# Tuning a minibinder against a bacterial ester cyclase

The target is a bacterial ester cyclase, possibly a single domain of it.

Target sequence: MESIEKKKLIKQLHYIWNSGEKEAIPEVYSTDCIVHWPKGWAEHESRGLDGVRQAIEKIRSAFPDWHEEVVDMVAEGNKVVTRYVSTGTLLGSYAGIKEAGKKVEFDEISIYRIEGGKVIEQWCLSDDLSTLRQIGRLEESADL

Starting binder, 91 residues: GVTKADLKNHVRAAIQLLASSNGDPDDVEIAAPGAKRIRRSIQKMIGDDEGVLDRFSSLMQQLIDAAAAKEPLSEDIEAAVFKLIDNLKPR

A model of the two together, with the target as the first chain:
Amino acid sequence: MESIEKKKLIKQLHYIWNSGEKEAIPEVYSTDCIVHWPKGWAEHESRGLDGVRQAIEKIRSAFPDWHEEVVDMVAEGNKVVTRYVSTGTLLGSYAGIKEAGKKVEFDEISIYRIEGGKVIEQWCLSDDLSTLRQIGRLEESADL
Amino acid sequence: GVTKADLKNHVRAAIQLLASSNGDPDDVEIAAPGAKRIRRSIQKMIGDDEGVLDRFSSLMQQLIDAAAAKEPLSEDIEAAVFKLIDNLKPR
């Protein structure tokens, strides 16, 4: 698979996360895929198509307007890296009234390993410090 | 099944991709099959009302054509797509 085709696959992947079209997940993820989430998250991994489906449902239930804007993409070998800006408005019934209606905007980086024209492995890093401050779960005294 | 809220999310994602594409053929080539999937979801919801289905496809094609030409998307056409979805009558 050429680099341009790998980059197009990953653009399609971000589109699926932005749309929430669960039936399109198998077009970009392998049935044996694994997604490694940031170490600070409660869920460390999602496995298989059902694991990805559940992850998409979880983020979109919290942020119905969830959007990933790819701002940089590089490809080498069987890997693609995206840097993207994730945005959303927190649903009040999920987070309580203090966080309700808060907008988030933060950088993420993912590395995708591609085999057989599909993502078989993904590593994700997120600017969790920024996210927690924006939804009011981290006081400014936690400056580093 | 797929709800009107789901359809609006699917359309919003396609429009956002087209609006930010700056004429990138990859983005057009992703949005066009996306529009076809949304058409199929509408068909599952309302049946074979070809007038409504063809109108949806025509509106989305106009947005796709504008993006491919590096032209701004028409706010009136965007609004028409969301209004079409609001007016769907599930069978």

The site is mostly helical. Target Y15 lies between positively charged K8 and K11 and negatively charged E21 and E27, facing the binder's first two helices.

All structures, gains, losses and ties here are computed, not measured. Each variant is compared with the baseline, the best design so far. Residues belong to the binder unless labelled as the target's.

## 1. Position 78

Q: Does E to Q at position 78 impair binding?

A: No, predicted binding is about the same, so the baseline stays. Neither side chain makes steady contact with the target from helix 4.

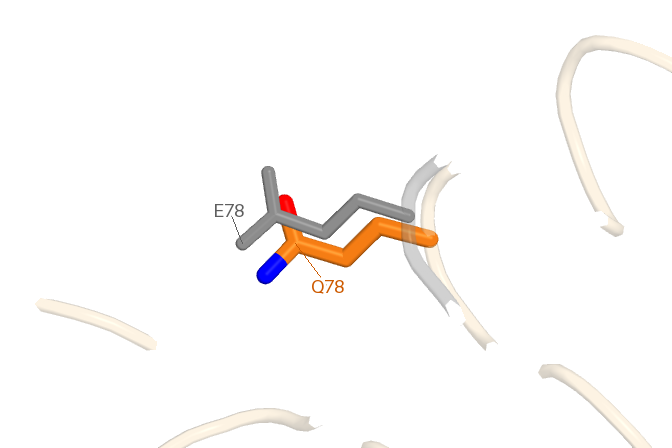
E to Q at position 78, old side chain gray and new orange, with no target residues (blue in other close-ups) near enough to draw. Dashes in these pictures mark polar contacts in a single prediction; a bond that most other predictions lack is treated as absent in the text.

## 2. Position 26

Q: How would D to T at position 26 change engagement?

A: It strengthens predicted engagement and becomes the baseline. On helix 2, threonine rests against target K8, as aspartate does, and adds a hydrogen bond to target K11, which may explain the gain.

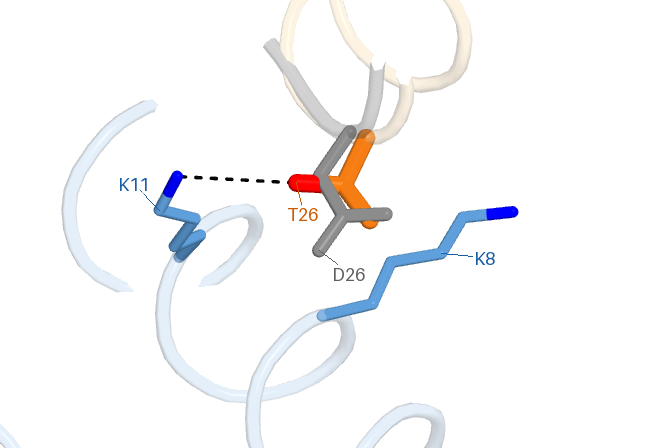
D to T at position 26, with target K8 and K11.

## 3. Position 10

Q: Would H to L at position 10 be preferred over the baseline?

A: No, the baseline is predicted to bind better. Both helix 1 side chains touch target S19 and E21, but hydrophobic leucine probably suits these polar neighbours less. R37 also loses its salt bridge to target E27.

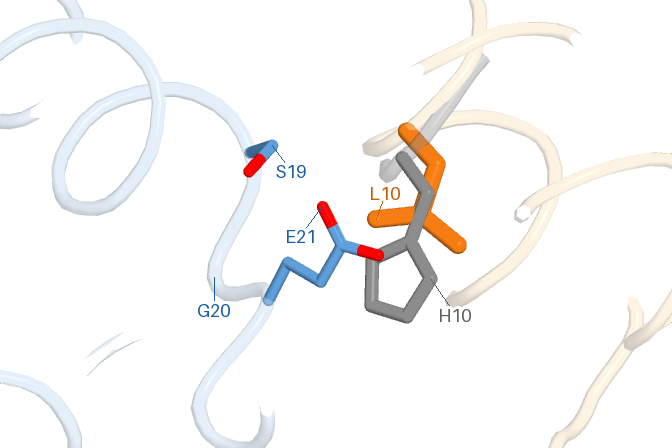
H to L at position 10, with target S19, G20 and E21.

## 4. Positions 24 and 30

Q: How does binding shift, if at all, with D to Y at position 24 and I to Y at position 30?

A: Predicted binding shifts far downward. In the baseline, loop residue D24 pairs with target K11, while I30 on helix 2 nestles among target K8, K11, Q12 and Y15. The variant cannot be placed reliably, so crowding by either tyrosine is only a guess.

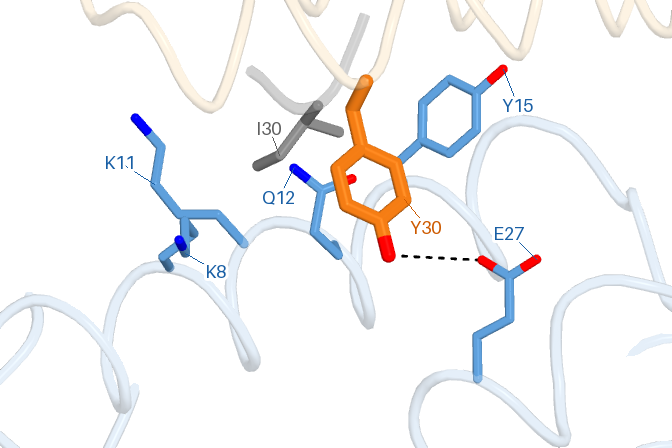
I to Y at position 30, with target K8, K11, Q12, Y15 and E27.

## 5. Position 27

Q: What is the expected effect of D to W at position 27?

A: It is expected to diminish binding greatly. On helix 2, D27 forms a salt bridge with target K11. Tryptophan touches target K11 and V70, but its bulk apparently cannot replace the charge.

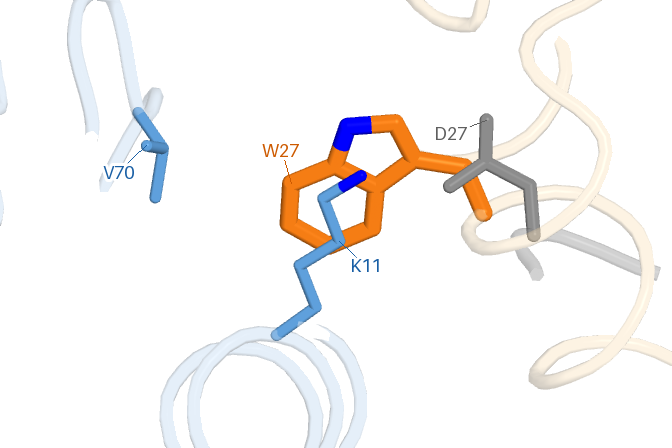
D to W at position 27, with target K11 and V70.

## 6. Position 14

Q: Consider A to R at position 14. Does it raise, lower or preserve binding?

A: It sharply lowers predicted binding. Alanine on helix 1 sits against target Y15. Arginine adds a hydrogen bond there and a salt bridge to target E21, yet T26 loses its bond to target K11. The longer side chain may disturb the fit.

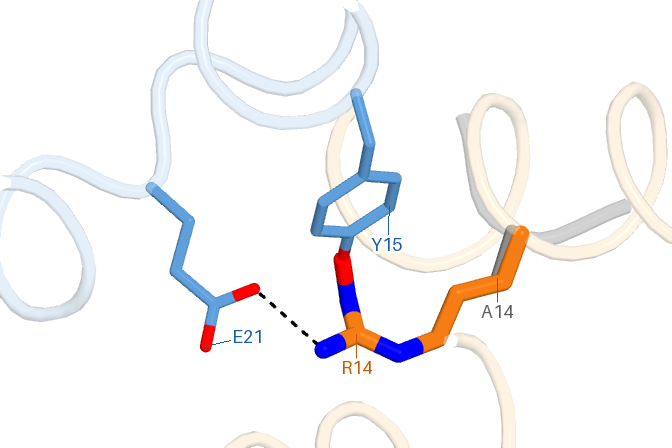
A to R at position 14, with target Y15 and E21.

## 7. Positions 14 and 17

Q: Do A to E at position 14 and L to V at position 17 impair binding?

A: Yes, predicted binding is severely impaired. Both original helix 1 residues lean on target Y15. Glutamate adds a hydrogen bond to it, while the shorter valine hardly reaches it. Either mutation could be responsible.

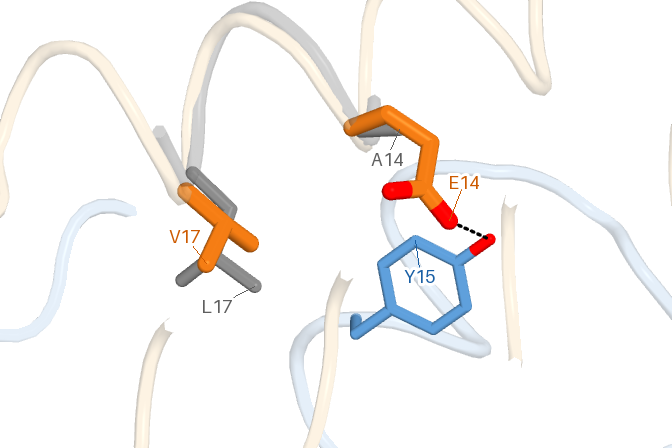
A to E at position 14 and L to V at position 17, with target Y15.

## 8. Positions 17 and 27

Q: How would L to E at position 17 and D to L at position 27 change engagement?

A: They greatly weaken modelled engagement. E17 still meets target Y15, but A13 and A14 no longer do. L27 only grazes target K11, so the missing salt bridge is a plausible cause, though not an isolated one.

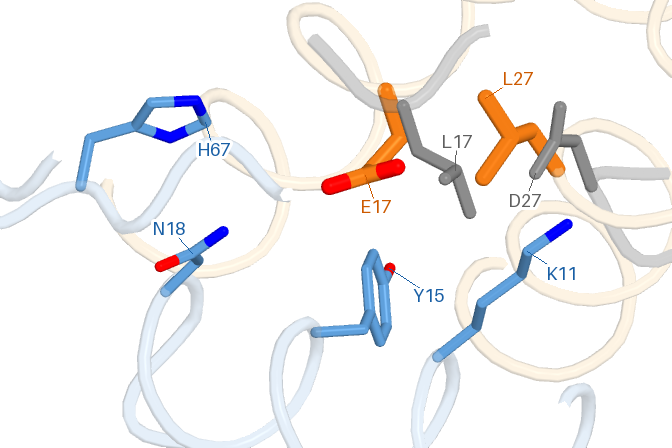
L to E at position 17 and D to L at position 27, with target K11, Y15, N18 and H67.

## 9. Position 16

Q: Would Q to R at position 16 be preferred over the baseline?

A: No, neither is predicted to bind clearly better, so the baseline stays. On helix 1, arginine lies against target H67 without glutamine's hydrogen bond, suggesting that bond is dispensable.

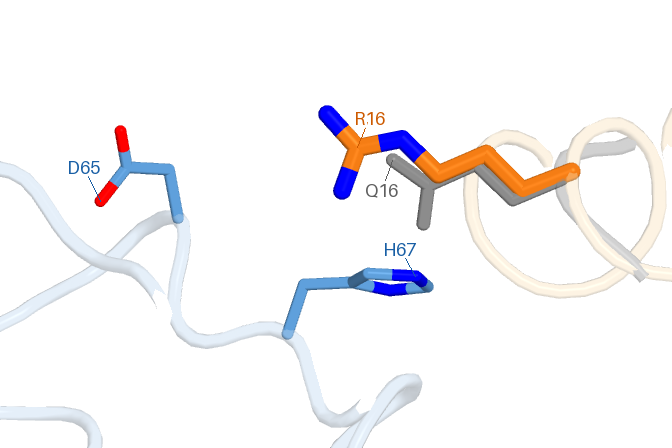
Q to R at position 16, with target D65 and H67.

## 10. Position 10

Q: How does binding shift, if at all, with H to K at position 10?

A: Predicted binding hardly shifts, and histidine stays. Lysine keeps the contacts with target S19 and E21. R37 loses its bridge to target E27 here too, so leucine's earlier penalty more likely reflects lost polarity.

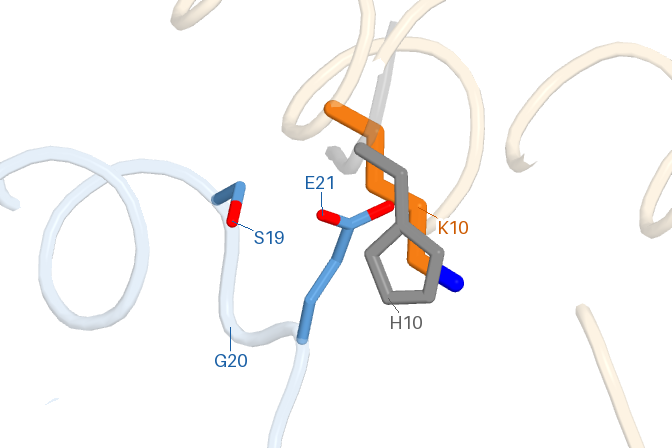
H to K at position 10, with target S19, G20 and E21.

## 11. Positions 10 and 16

Q: What is the expected effect of H to Q at position 10 with Q to R at position 16?

A: The pair is expected to enhance binding, and both join the baseline. Q10 still touches target S19 and E21, and R16 touches target H67. Nearby, N9 gains hydrogen bonds to target R60 and the backbone of target N18 and S19. Since R16 alone is neutral, Q10 probably enables this, perhaps with R16's help.

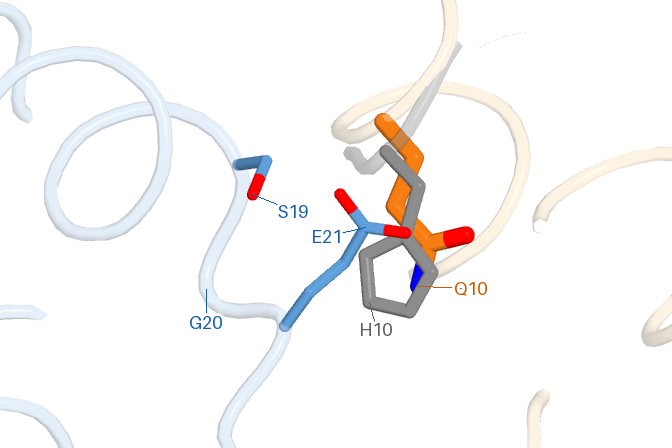
H to Q at position 10, with target S19, G20 and E21.

## 12. Positions 33 and 37

Q: Consider P to L at position 33 and R to W at position 37. Do they raise, lower or preserve binding?

A: They lower predicted binding. On helix 2, L33 brushes target Q12, where proline has no steady contact. W37 spreads across target Q12, Y15, I16, E21 and A24, and K44 pairs with target E23. These gains apparently cannot offset losing arginine's bridge to target E21 and N9's hydrogen bonds.

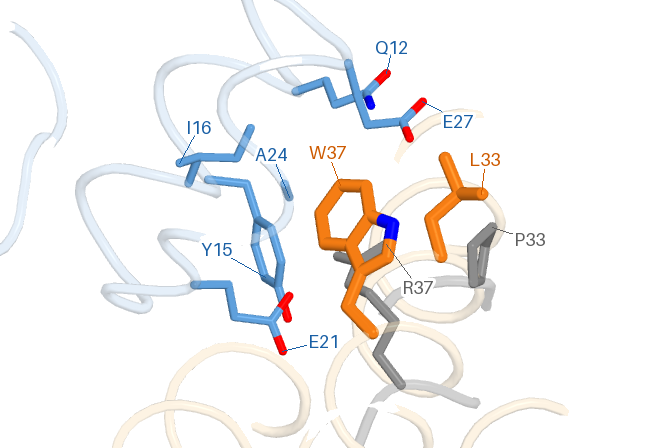
R to W at position 37 and P to L at position 33, with target Q12, Y15, I16, E21, A24 and E27.

## 13. Positions 10 and 83

Q: Do Q to H at position 10 and K to D at position 83 impair binding?

A: Yes, predicted binding is impaired. Histidine keeps the contacts with target S19 and E21, but N9's hydrogen bonds vanish. Position 83 on helix 4 has no steady contact either way, making position 10 the likelier, though unproven, cause.

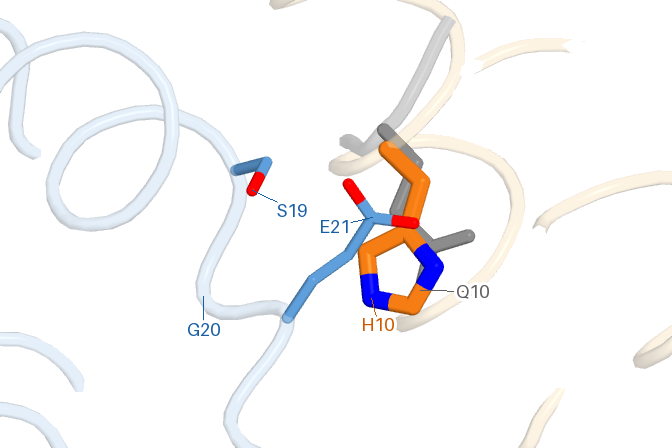
Q to H at position 10, with target S19, G20 and E21.

## 14. Position 13

Q: How would A to F at position 13 change engagement?

A: It greatly weakens predicted engagement. Alanine on helix 1 fits against target Y15, N18 and S19. Phenylalanine trades target S19 for target H67, and A14 loses touch with target Y15, suggesting the ring wedges the surfaces apart.

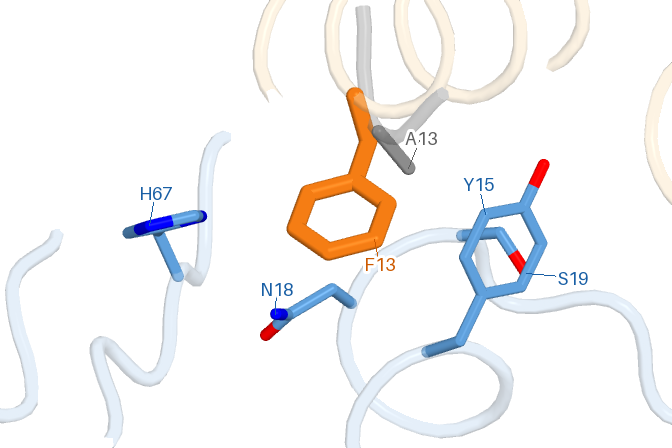
A to F at position 13, with target Y15, N18, S19 and H67.

## 15. Position 33

Q: Would P to K at position 33 be preferred over the baseline?

A: Yes, it is predicted to bind better and becomes the baseline. Lysine sits near the like-charged target K8, which does not explain the gain. Removing proline may steady helix 2, where R37 now settles against target E21 and A24.

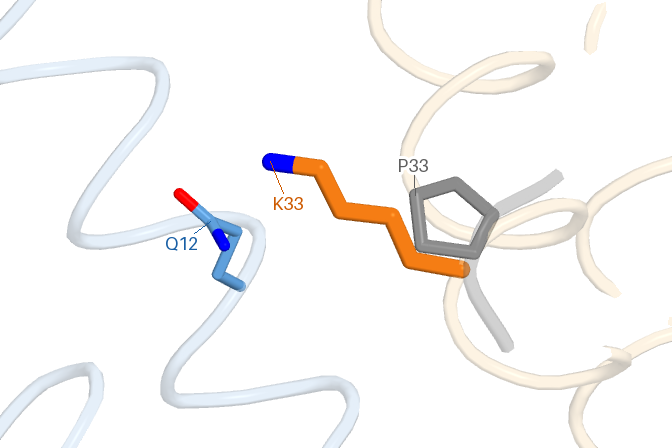
P to K at position 33, with target Q12.

## 16. Positions 17 and 29

Q: How does binding shift, if at all, with L to Q at position 17 and E to D at position 29?

A: Predicted binding stays about level, and neither mutation is kept. Glutamine maintains contact with target Y15, and aspartate on helix 2 preserves the salt bridge to target K8. D24 loses its bridge to target K11 without evident cost.

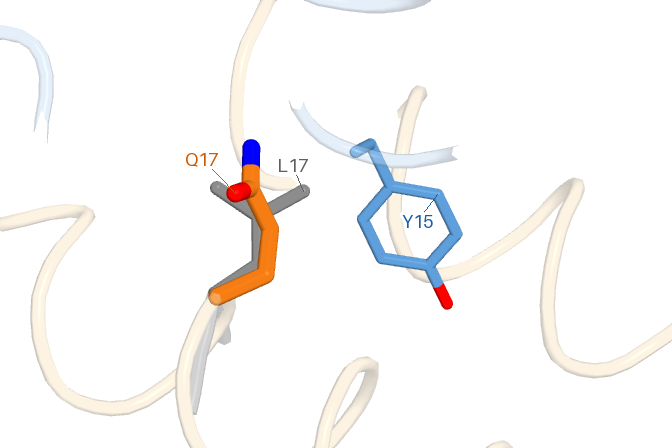
L to Q at position 17, with target Y15.

## 17. Position 17

Q: What is the expected effect of L to A at position 17?

A: It is expected to have little effect, so leucine stays. Alanine still reaches target Y15, suggesting this position needs no large hydrophobic side chain.

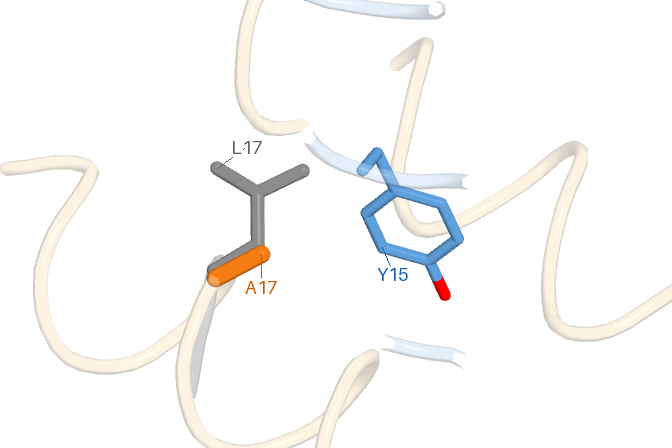
L to A at position 17, with target Y15.

## 18. Position 14

Q: Consider A to M at position 14. Does it raise, lower or preserve binding?

A: It lowers predicted binding. Methionine touches target Y15 but loses alanine's backbone hydrogen bond to it, and A13 loses contact with that tyrosine. With arginine also unfavorable here, size is the likely problem.

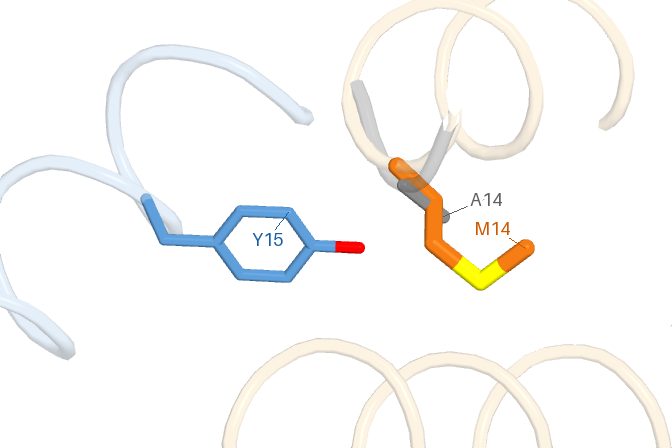
A to M at position 14, with target Y15.

## What this target wants

The best design is variant 15, predicted to bind far better than the start. It carries H to Q at position 10, Q to R at position 16, D to T at position 26 and P to K at position 33.

Final sequence: GVTKADLKNQVRAAIRLLASSNGDPTDVEIAAKGAKRIRRSIQKMIGDDEGVLDRFSSLMQQLIDAAAAKEPLSEDIEAAVFKLIDNLKPR

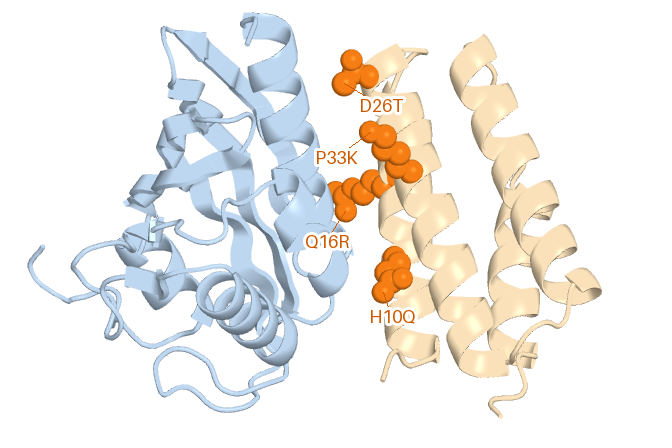
The final complex, target pale blue and binder pale orange, with mutated side chains as orange spheres.

On helix 1, the predictions favor alanines at positions 13 and 14, close against target Y15. They also favor Q10 together with R16, a combination in which N9 hydrogen-bonds to target N18, S19 and R60. Position 17 tolerates leucine, alanine or, alongside D29, glutamine.

On helix 2, they favor T26 and acidic residues at positions 27 and 29 facing target K11 and K8, plus lysine over proline at position 33. The best design retains I30 against target Y15 and R37 paired with target E21 and E27, though neither is tested alone.

The predictions argue against bulk at positions 13 and 14, leucine at position 10, and trading the salt bridges of positions 27 and 37 for hydrophobic contacts.